# A minibinder against prefoldin subunit 2

Our target was prefoldin subunit 2, part of a eukaryotic chaperone that delivers unfolded proteins to a chaperonin. The site combined a pair of strands, bearing exposed hydrophobic side chains, with the helices beside them.

The target sequence: MAAQQVSVKKQQELQTQYTNYKDTLQQVARKIGDVEQEAEEHKLVLETLEPLPGDRKCFRLINGVLVERTVKDVVPALKTNAEGLRKVLEDLVKQYKTKEDDFEKWKKRNNVQVVQS

The 93-residue starting binder: SRSFESILEAHLARESSPEIRAFLEAALRRARRAARGDGFGVFDADGVLEQIDSLSRDEAERFGRVLVELFSSSPEPAARAFAEEILDRVRSR

The predicted pose of the binder on its target:
Amino acid sequence: MAAQQVSVKKQQELQTQYTNYKDTLQQVARKIGDVEQEAEEHKLVLETLEPLPGDRKCFRLINGVLVERTVKDVVPALKTNAEGLRKVLEDLVKQYKTKEDDFEKWKKRNNVQVVQS
Amino acid sequence: SRSFESILEAHLARESSPEIRAFLEAALRRARRAARGDGFGVFDADGVLEQIDSLSRDEAERFGRVLVELFSSSPEPAARAFAEEILDRVRSR
């Protein structure tokens, strides 16, 4: 009973840690996908707006409110935001790789046998 | 009900025009991201008017109703003035 309880406890702890690694990697991958989609949308909007005259009227959505702006006001703000997204993406990719490396080390240390497909 | 997102969702639920749906879907993505602080929502004013001109009469009336509702809900006078411009453009079709 005592030896069986220790074995069951260890197996449960390993399973919890395995699930936590997988969930974290999936969460970061979802964030990467979201940021990539937003960056692509910024690129498409910039391609539409950049050839237009700077004094052309547009409306920005700020906190649920449409606010009048011009292309010359909006294009620099869009570029700044797109650069911010690039930096966030770079950081998320680093987080993913670090966690992935930690996961591989954890699997090796604990002799975790996973059938790879 | 009166949020930018809820207006778009209500109209998208009953709109069948591919061109109008494409606009509403893009606008909804921008609004959802802006509401989370993650996105940058922007609309080309002349581009919206050009789109109204390119639609059939029935589509232009439906599209115009959505746009008027969106822009007239803004507290900014310039947005409400643009809603009047939209109405005038649809009526001149």

All structures and effects on binding were computed, not measured. Each mutant was built on the incumbent, the best design so far, and compared with it. Mutations always refer to the binder, and the residues they touch belong to the target.

## The binder's strand and its surroundings

We began with glycine in place of Val42, which lay against target Val74, and glutamate in place of Asp46, which paired with Arg56. The mutant scored below the incumbent. Gly42 only grazed the target, Glu46 made no salt bridge, and binder Gly41 lost its backbone hydrogen bond to Leu61. A flexible glycine may have loosened the strand.

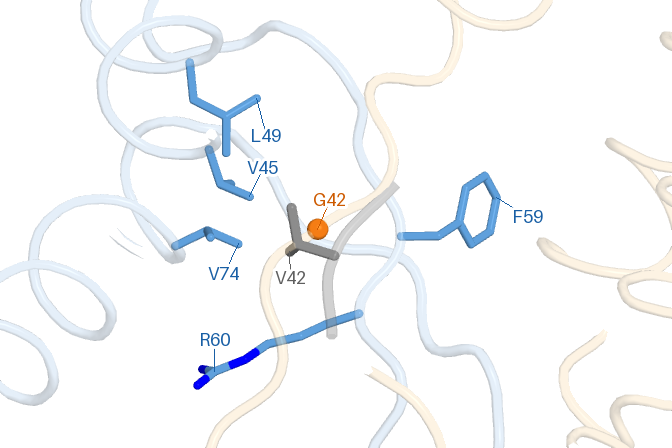
Glycine in place of Val42 near target Val45, Phe59 and Val74, with the old side chain gray, the new orange and target residues blue. Here and below, any dashes link polar atoms that lie close in one sampled model; the text follows the consensus of the predictions, so the two can differ.

Next came isoleucine in place of Phe4, which touched Leu61 and Leu66, and tryptophan in place of Ala45, which met Lys57 and Phe59. This pair also scored lower. Ile4 reached only Leu66. Trp45 kept alanine's contacts, but its bulk perhaps disturbed nearby salt bridges to Arg56 and Lys57, which disappeared.

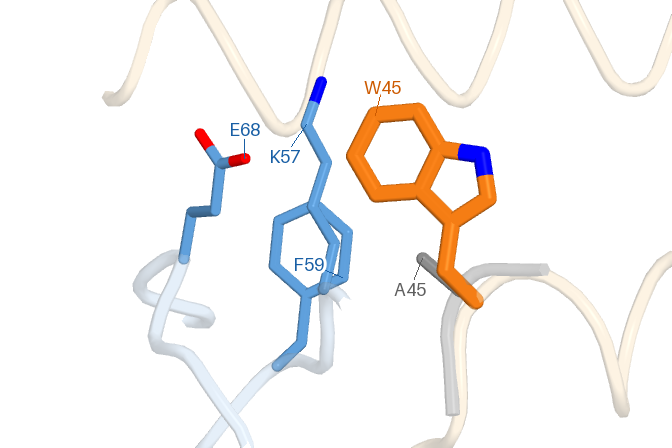
Tryptophan in place of Ala45, with target Lys57, Phe59 and Glu68.

Then we tried histidine in place of Arg29, which brushed Gln37 and Glu41, and alanine in place of Glu50, a salt-bridge partner of Arg56. The score hardly moved. His29 stayed peripheral and Ala50 made no steady contact, so that bridge seemed dispensable.

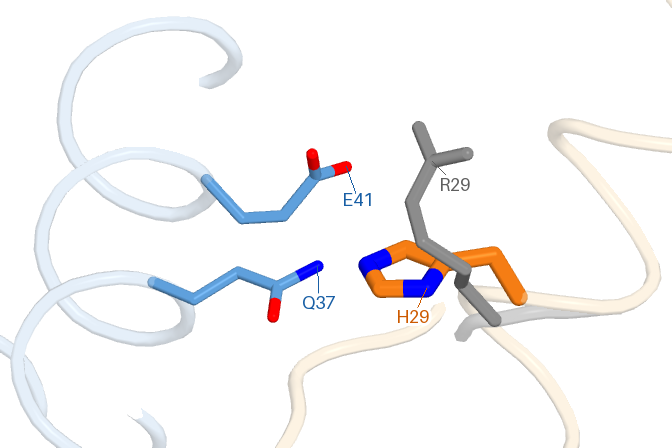
Histidine in place of Arg29, beside target Gln37 and Glu41.

Another mutant had leucine in place of Gly41, whose backbone bonded to Leu61, and arginine in place of Glu76, which rested on Val67. It scored above the incumbent and replaced it, so both mutations carried forward. Leu41 kept the bond and added packing against Leu61, while Arg76 gained a salt bridge to Glu68. Either the hydrophobic contact or the complementary charge could have helped.

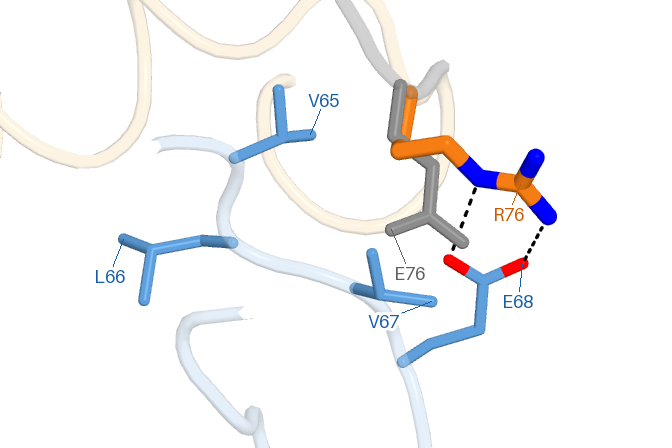
Arginine in place of Glu76, along target Val65 to Glu68.

We then put proline in place of Asp44, which paired with Arg56, along with alanine in place of Ser6 and methionine in place of Leu67, neither in steady contact. The result was level with the incumbent. Pro44 leaned on Leu49, possibly offsetting the lost charge pair.

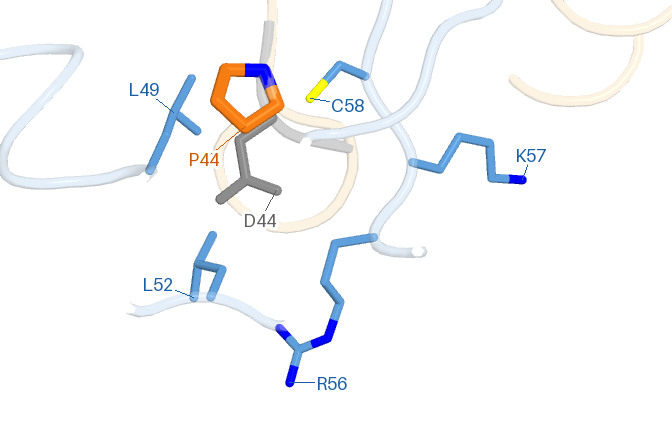
Proline in place of Asp44, near target Leu49, Arg56 and Cys58.

The following mutant carried alanine in place of Glu25 and valine in place of Ala34, both without steady contacts, plus arginine in place of Glu50, now just skimming Arg56. It scored about the same. Val34 found Leu61, while Arg50 brought a like charge near Arg56; the effects may have been small or have cancelled.

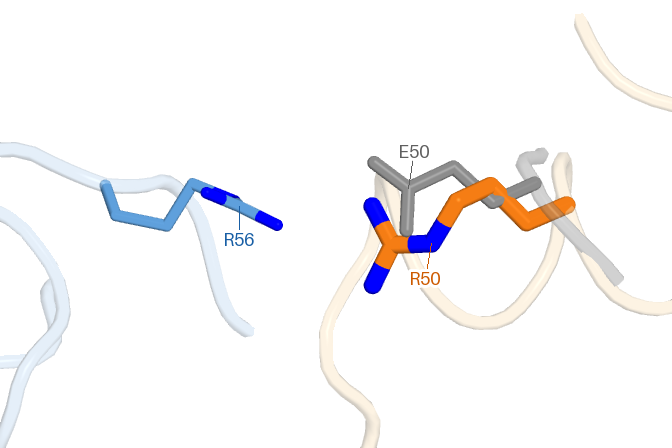
Arginine in place of Glu50, with target Arg56.

## The face around target Phe59 and Leu66

Binder Phe43 bonded to the backbone of Phe59 and covered Leu66, while Ala78 touched Glu68 and Ala79 touched Phe59. We tested lysine in place of Phe43, leucine in place of Ala78 and tyrosine in place of Ala79. The score fell far below the incumbent's. No reliable binding arrangement emerged. Burying a charge or crowding the alanine sites could each have been responsible.

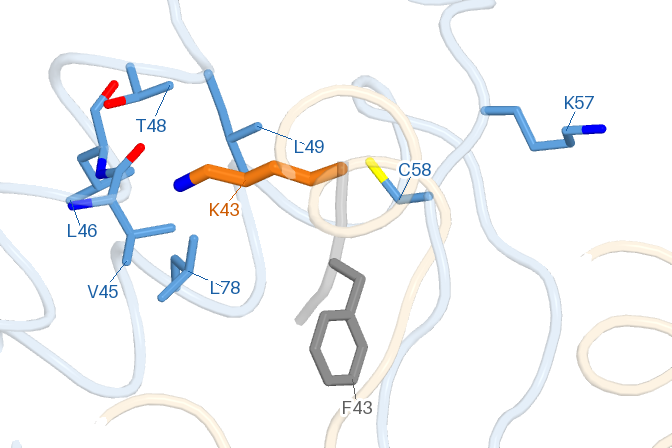
Lysine in place of Phe43, overlaid on the earlier design's pose, with target residues including Leu49, Lys57 and Cys58.

Next were leucine in place of Gly39, which grazed Glu38 and Asn81, aspartate in place of Glu50, still skimming Arg56, and tyrosine in place of Phe71, which covered Phe59 and Leu66. This mutant, too, scored far lower. Leu39 met Glu38 and His42, Asp50 had no steady partner, and binder Phe40 lost Val74. Tyr71 kept its contacts, though its hydroxyl may have suited that greasy patch poorly, or the loop may have needed glycine.

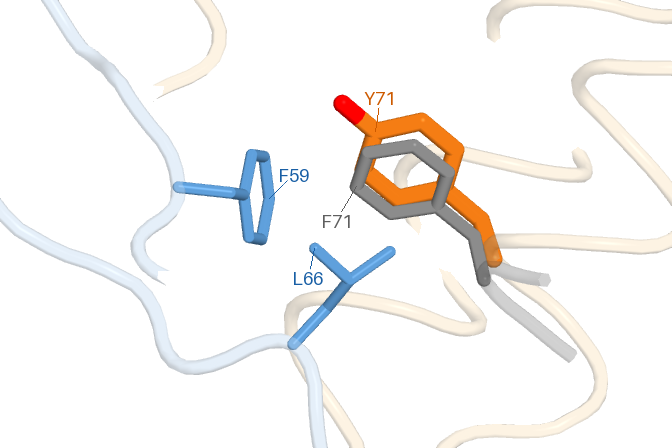
Tyrosine in place of Phe71, with target Phe59 and Leu66.

We tried phenylalanine in place of Leu70, which lightly touched Leu66, and asparagine in place of Ser74, which hydrogen-bonded to that residue's backbone. They scored below the incumbent. Both interactions survived, so local contacts offered little explanation. Farther away, binder Phe40 shifted off Arg60 and Val74, and binder Arg30 lost a salt bridge to Glu41.

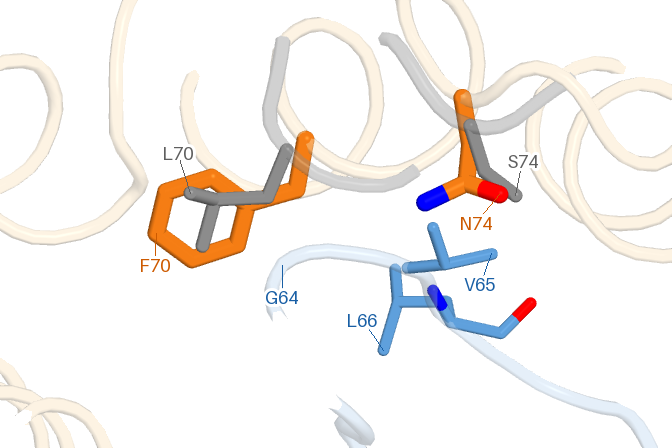
Asparagine in place of Ser74 and phenylalanine in place of Leu70, beside target Gly64 to Leu66.

Then came lysine in place of Arg29, by now paired with Glu41; histidine in place of Arg76, paired with Glu68; and isoleucine in place of Phe82, which lay on Phe59. Again the incumbent scored higher. Ile82 still reached Phe59, but both salt bridges vanished, as did binder Glu85's with Lys57. Weaker charge pairing was a plausible cause.

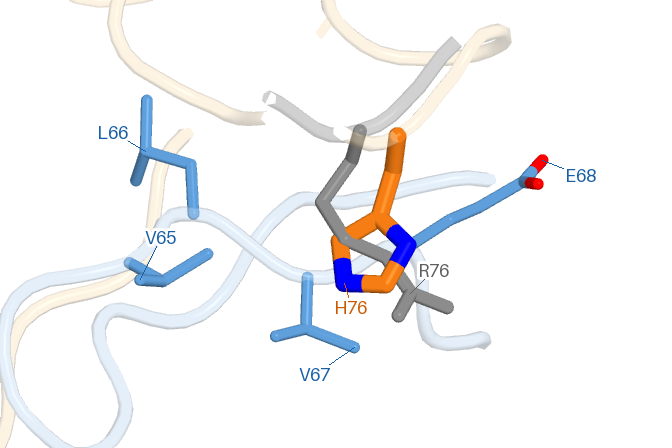
Histidine in place of Arg76, along target Val65 to Glu68.

Three neighbors of Leu66 changed together: tyrosine in place of Phe4, which also touched Leu61; methionine in place of Phe71, which also touched Phe59; and asparagine in place of Ser74, the hydrogen-bond partner. The mutant landed far below the incumbent. Tyr4 additionally reached Gly64, Met71 lost Phe59, and Asn74 traded its bond for contact with Val65. Removing the aromatic ring at 71 may have cost most, though it was not tested alone.

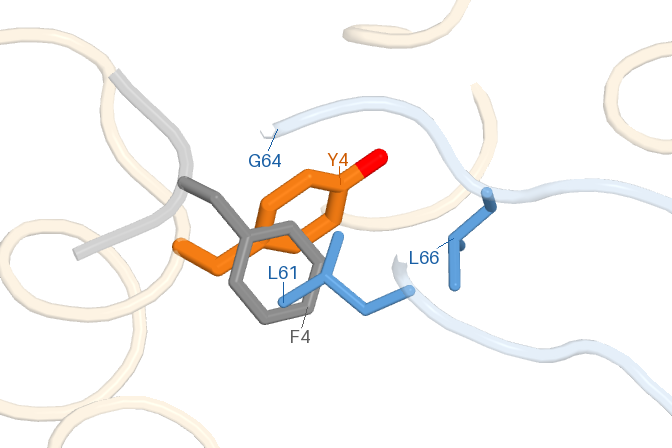
Tyrosine in place of Phe4, with target Leu61, Gly64 and Leu66.

With arginine in place of Asp46 and methionine in place of Ser74, we altered the partners of Arg56 and the Leu66 backbone, respectively. The score was essentially unchanged. Arg46 lay against Arg56 despite their like charges, and Met74 against Val65 and Leu66. Apparently neither original polar interaction was essential.

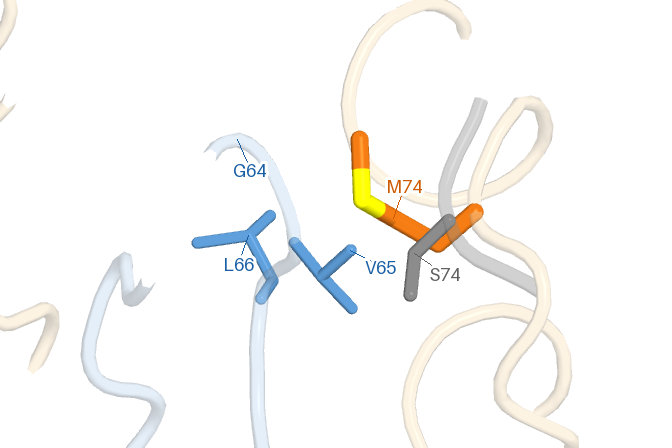
Methionine in place of Ser74, beside target Gly64 to Leu66.

## The binder's first helix and long loop

We returned to tyrosine in place of Phe4, over Leu61 and Leu66, adding lysine in place of Arg33, which paired with Glu38 and Glu41, and phenylalanine in place of Gly39, which grazed Glu38 and Asn81. The combination scored below the incumbent. Tyr4 gained a hydrogen bond to the Leu66 backbone, but Lys33 lost the salt bridges, Phe39 had no steady partner, and binder Phe40 left Val74 and Ala77. The loop's losses probably outweighed that gain.

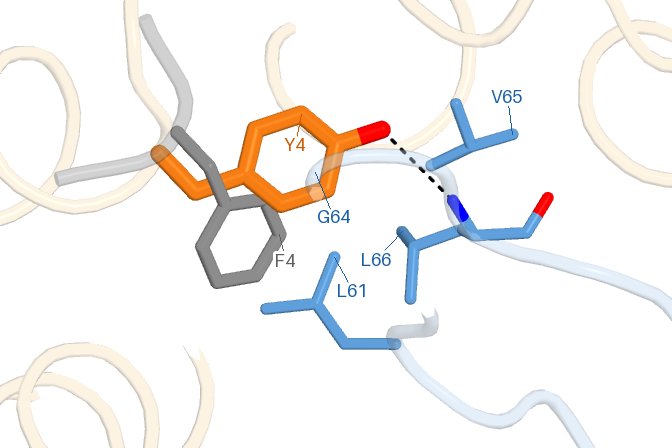
Tyrosine in place of Phe4, with target Leu61 and Gly64 to Leu66.

Next we combined valine in place of Phe4, on Leu61 and Leu66; valine in place of Ala34, which lacked steady contacts; and glutamate in place of Asp46, paired with Arg56. This mutant scored above the incumbent, and all three mutations were kept. Both valines touched Leu61, while Glu46 made no salt bridge. The contacts did not clearly explain the gain, particularly as Val34 and Glu46 had each appeared before without one.

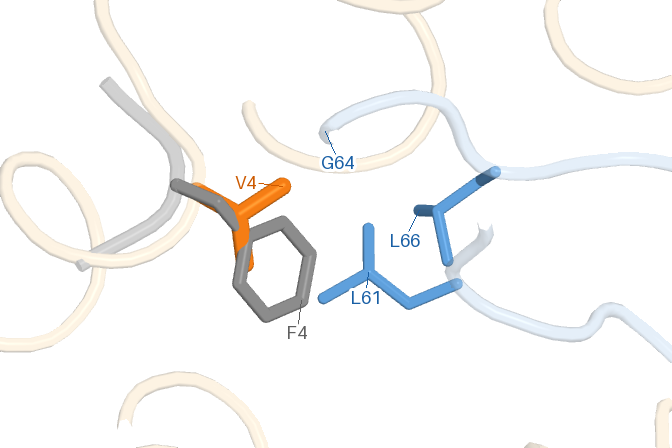
Valine in place of Phe4, near target Leu61, Gly64 and Leu66.

Then we put phenylalanine back in place of Val4, which touched Leu61, and proline in place of Phe40, which spanned His42, Arg60, Val74, Ala77, Leu78 and Asn81. The score rose above the incumbent's, making this the new incumbent. Phe4 regained Leu66, and Pro40 sat against Glu41 and His42. Binder Arg30 settled onto Glu41 and Val45, and binder Asp38 made a backbone hydrogen bond with Asn81. Proline may have favored a better-fitting loop, though the restored ring could share the credit.

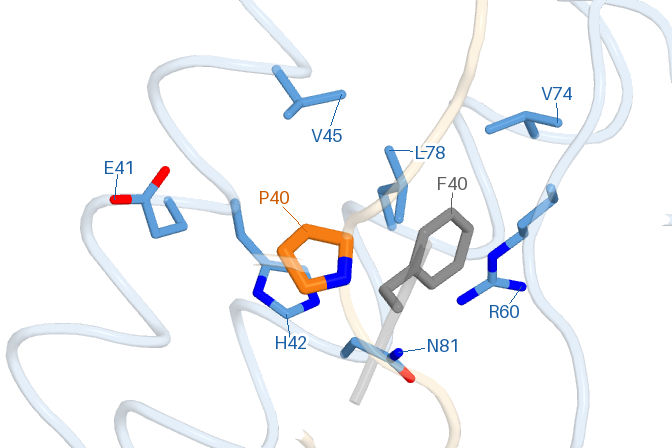
Proline in place of Phe40, among target residues including Glu41, His42, Arg60 and Val74.

We also tested glutamine in place of Arg36, which brushed Glu38, and valine in place of Ala45, on Lys57 and Phe59. The mutant scored on a par with the incumbent, which stayed. Gln36 remained peripheral. Binder Val45 added Cys58 while binder Glu85 lost its bridge to Lys57, perhaps an even trade.

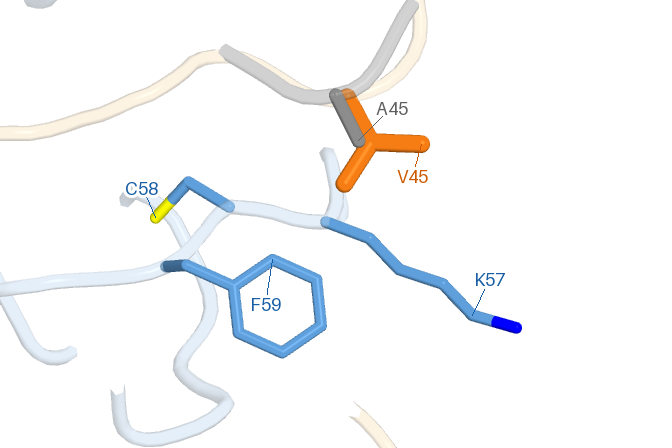
Valine in place of Ala45, with target Lys57, Cys58 and Phe59.

## The interface as a whole

The best design scored far above the start, with a confidently predicted interface. It carried five mutations: Val34, Pro40, Leu41, Glu46 and Arg76.

Its sequence: SRSFESILEAHLARESSPEIRAFLEAALRRARRVARGDGPLVFDAEGVLEQIDSLSRDEAERFGRVLVELFSSSPRPAARAFAEEILDRVRSR

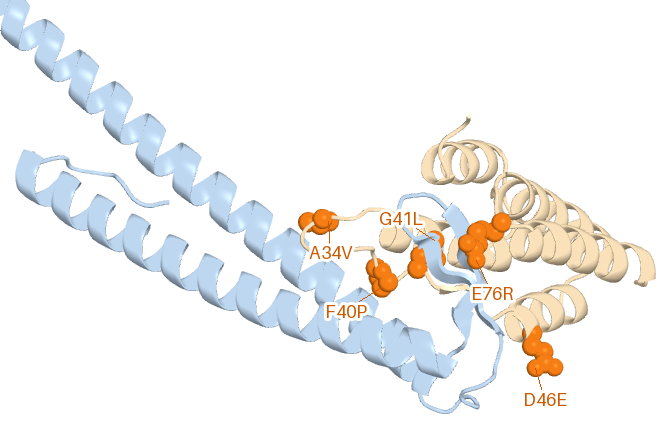
The final complex, target pale blue and binder pale orange, with side chains that differ from the start as orange spheres.

The predictions favored a binder whose residues 41, 43 and 45 bonded to the backbone of target Leu61, Phe59 and Lys57. Around that pairing they favored hydrophobic cover: Leu41 and Phe4 on target Leu61, Phe43 and Phe71 on Leu66, Phe71 and Phe82 on Phe59, and Val42 toward the helices. Small side chains suited binder positions 45, 78 and 79, and glycine followed by proline suited 39 and 40.

At the rim, the preferred designs offered arginines to target Glu41 and Glu38 or Glu68, and acids to Arg56 and Lys57, although individual bridges to Arg56 were expendable. Mutants with glycine at binder position 42, lysine at 43, bulk at 39 or 45, or a replacement for Phe71 all had poorer predicted binding. Each carried other mutations too, so these are choices to avoid provisionally.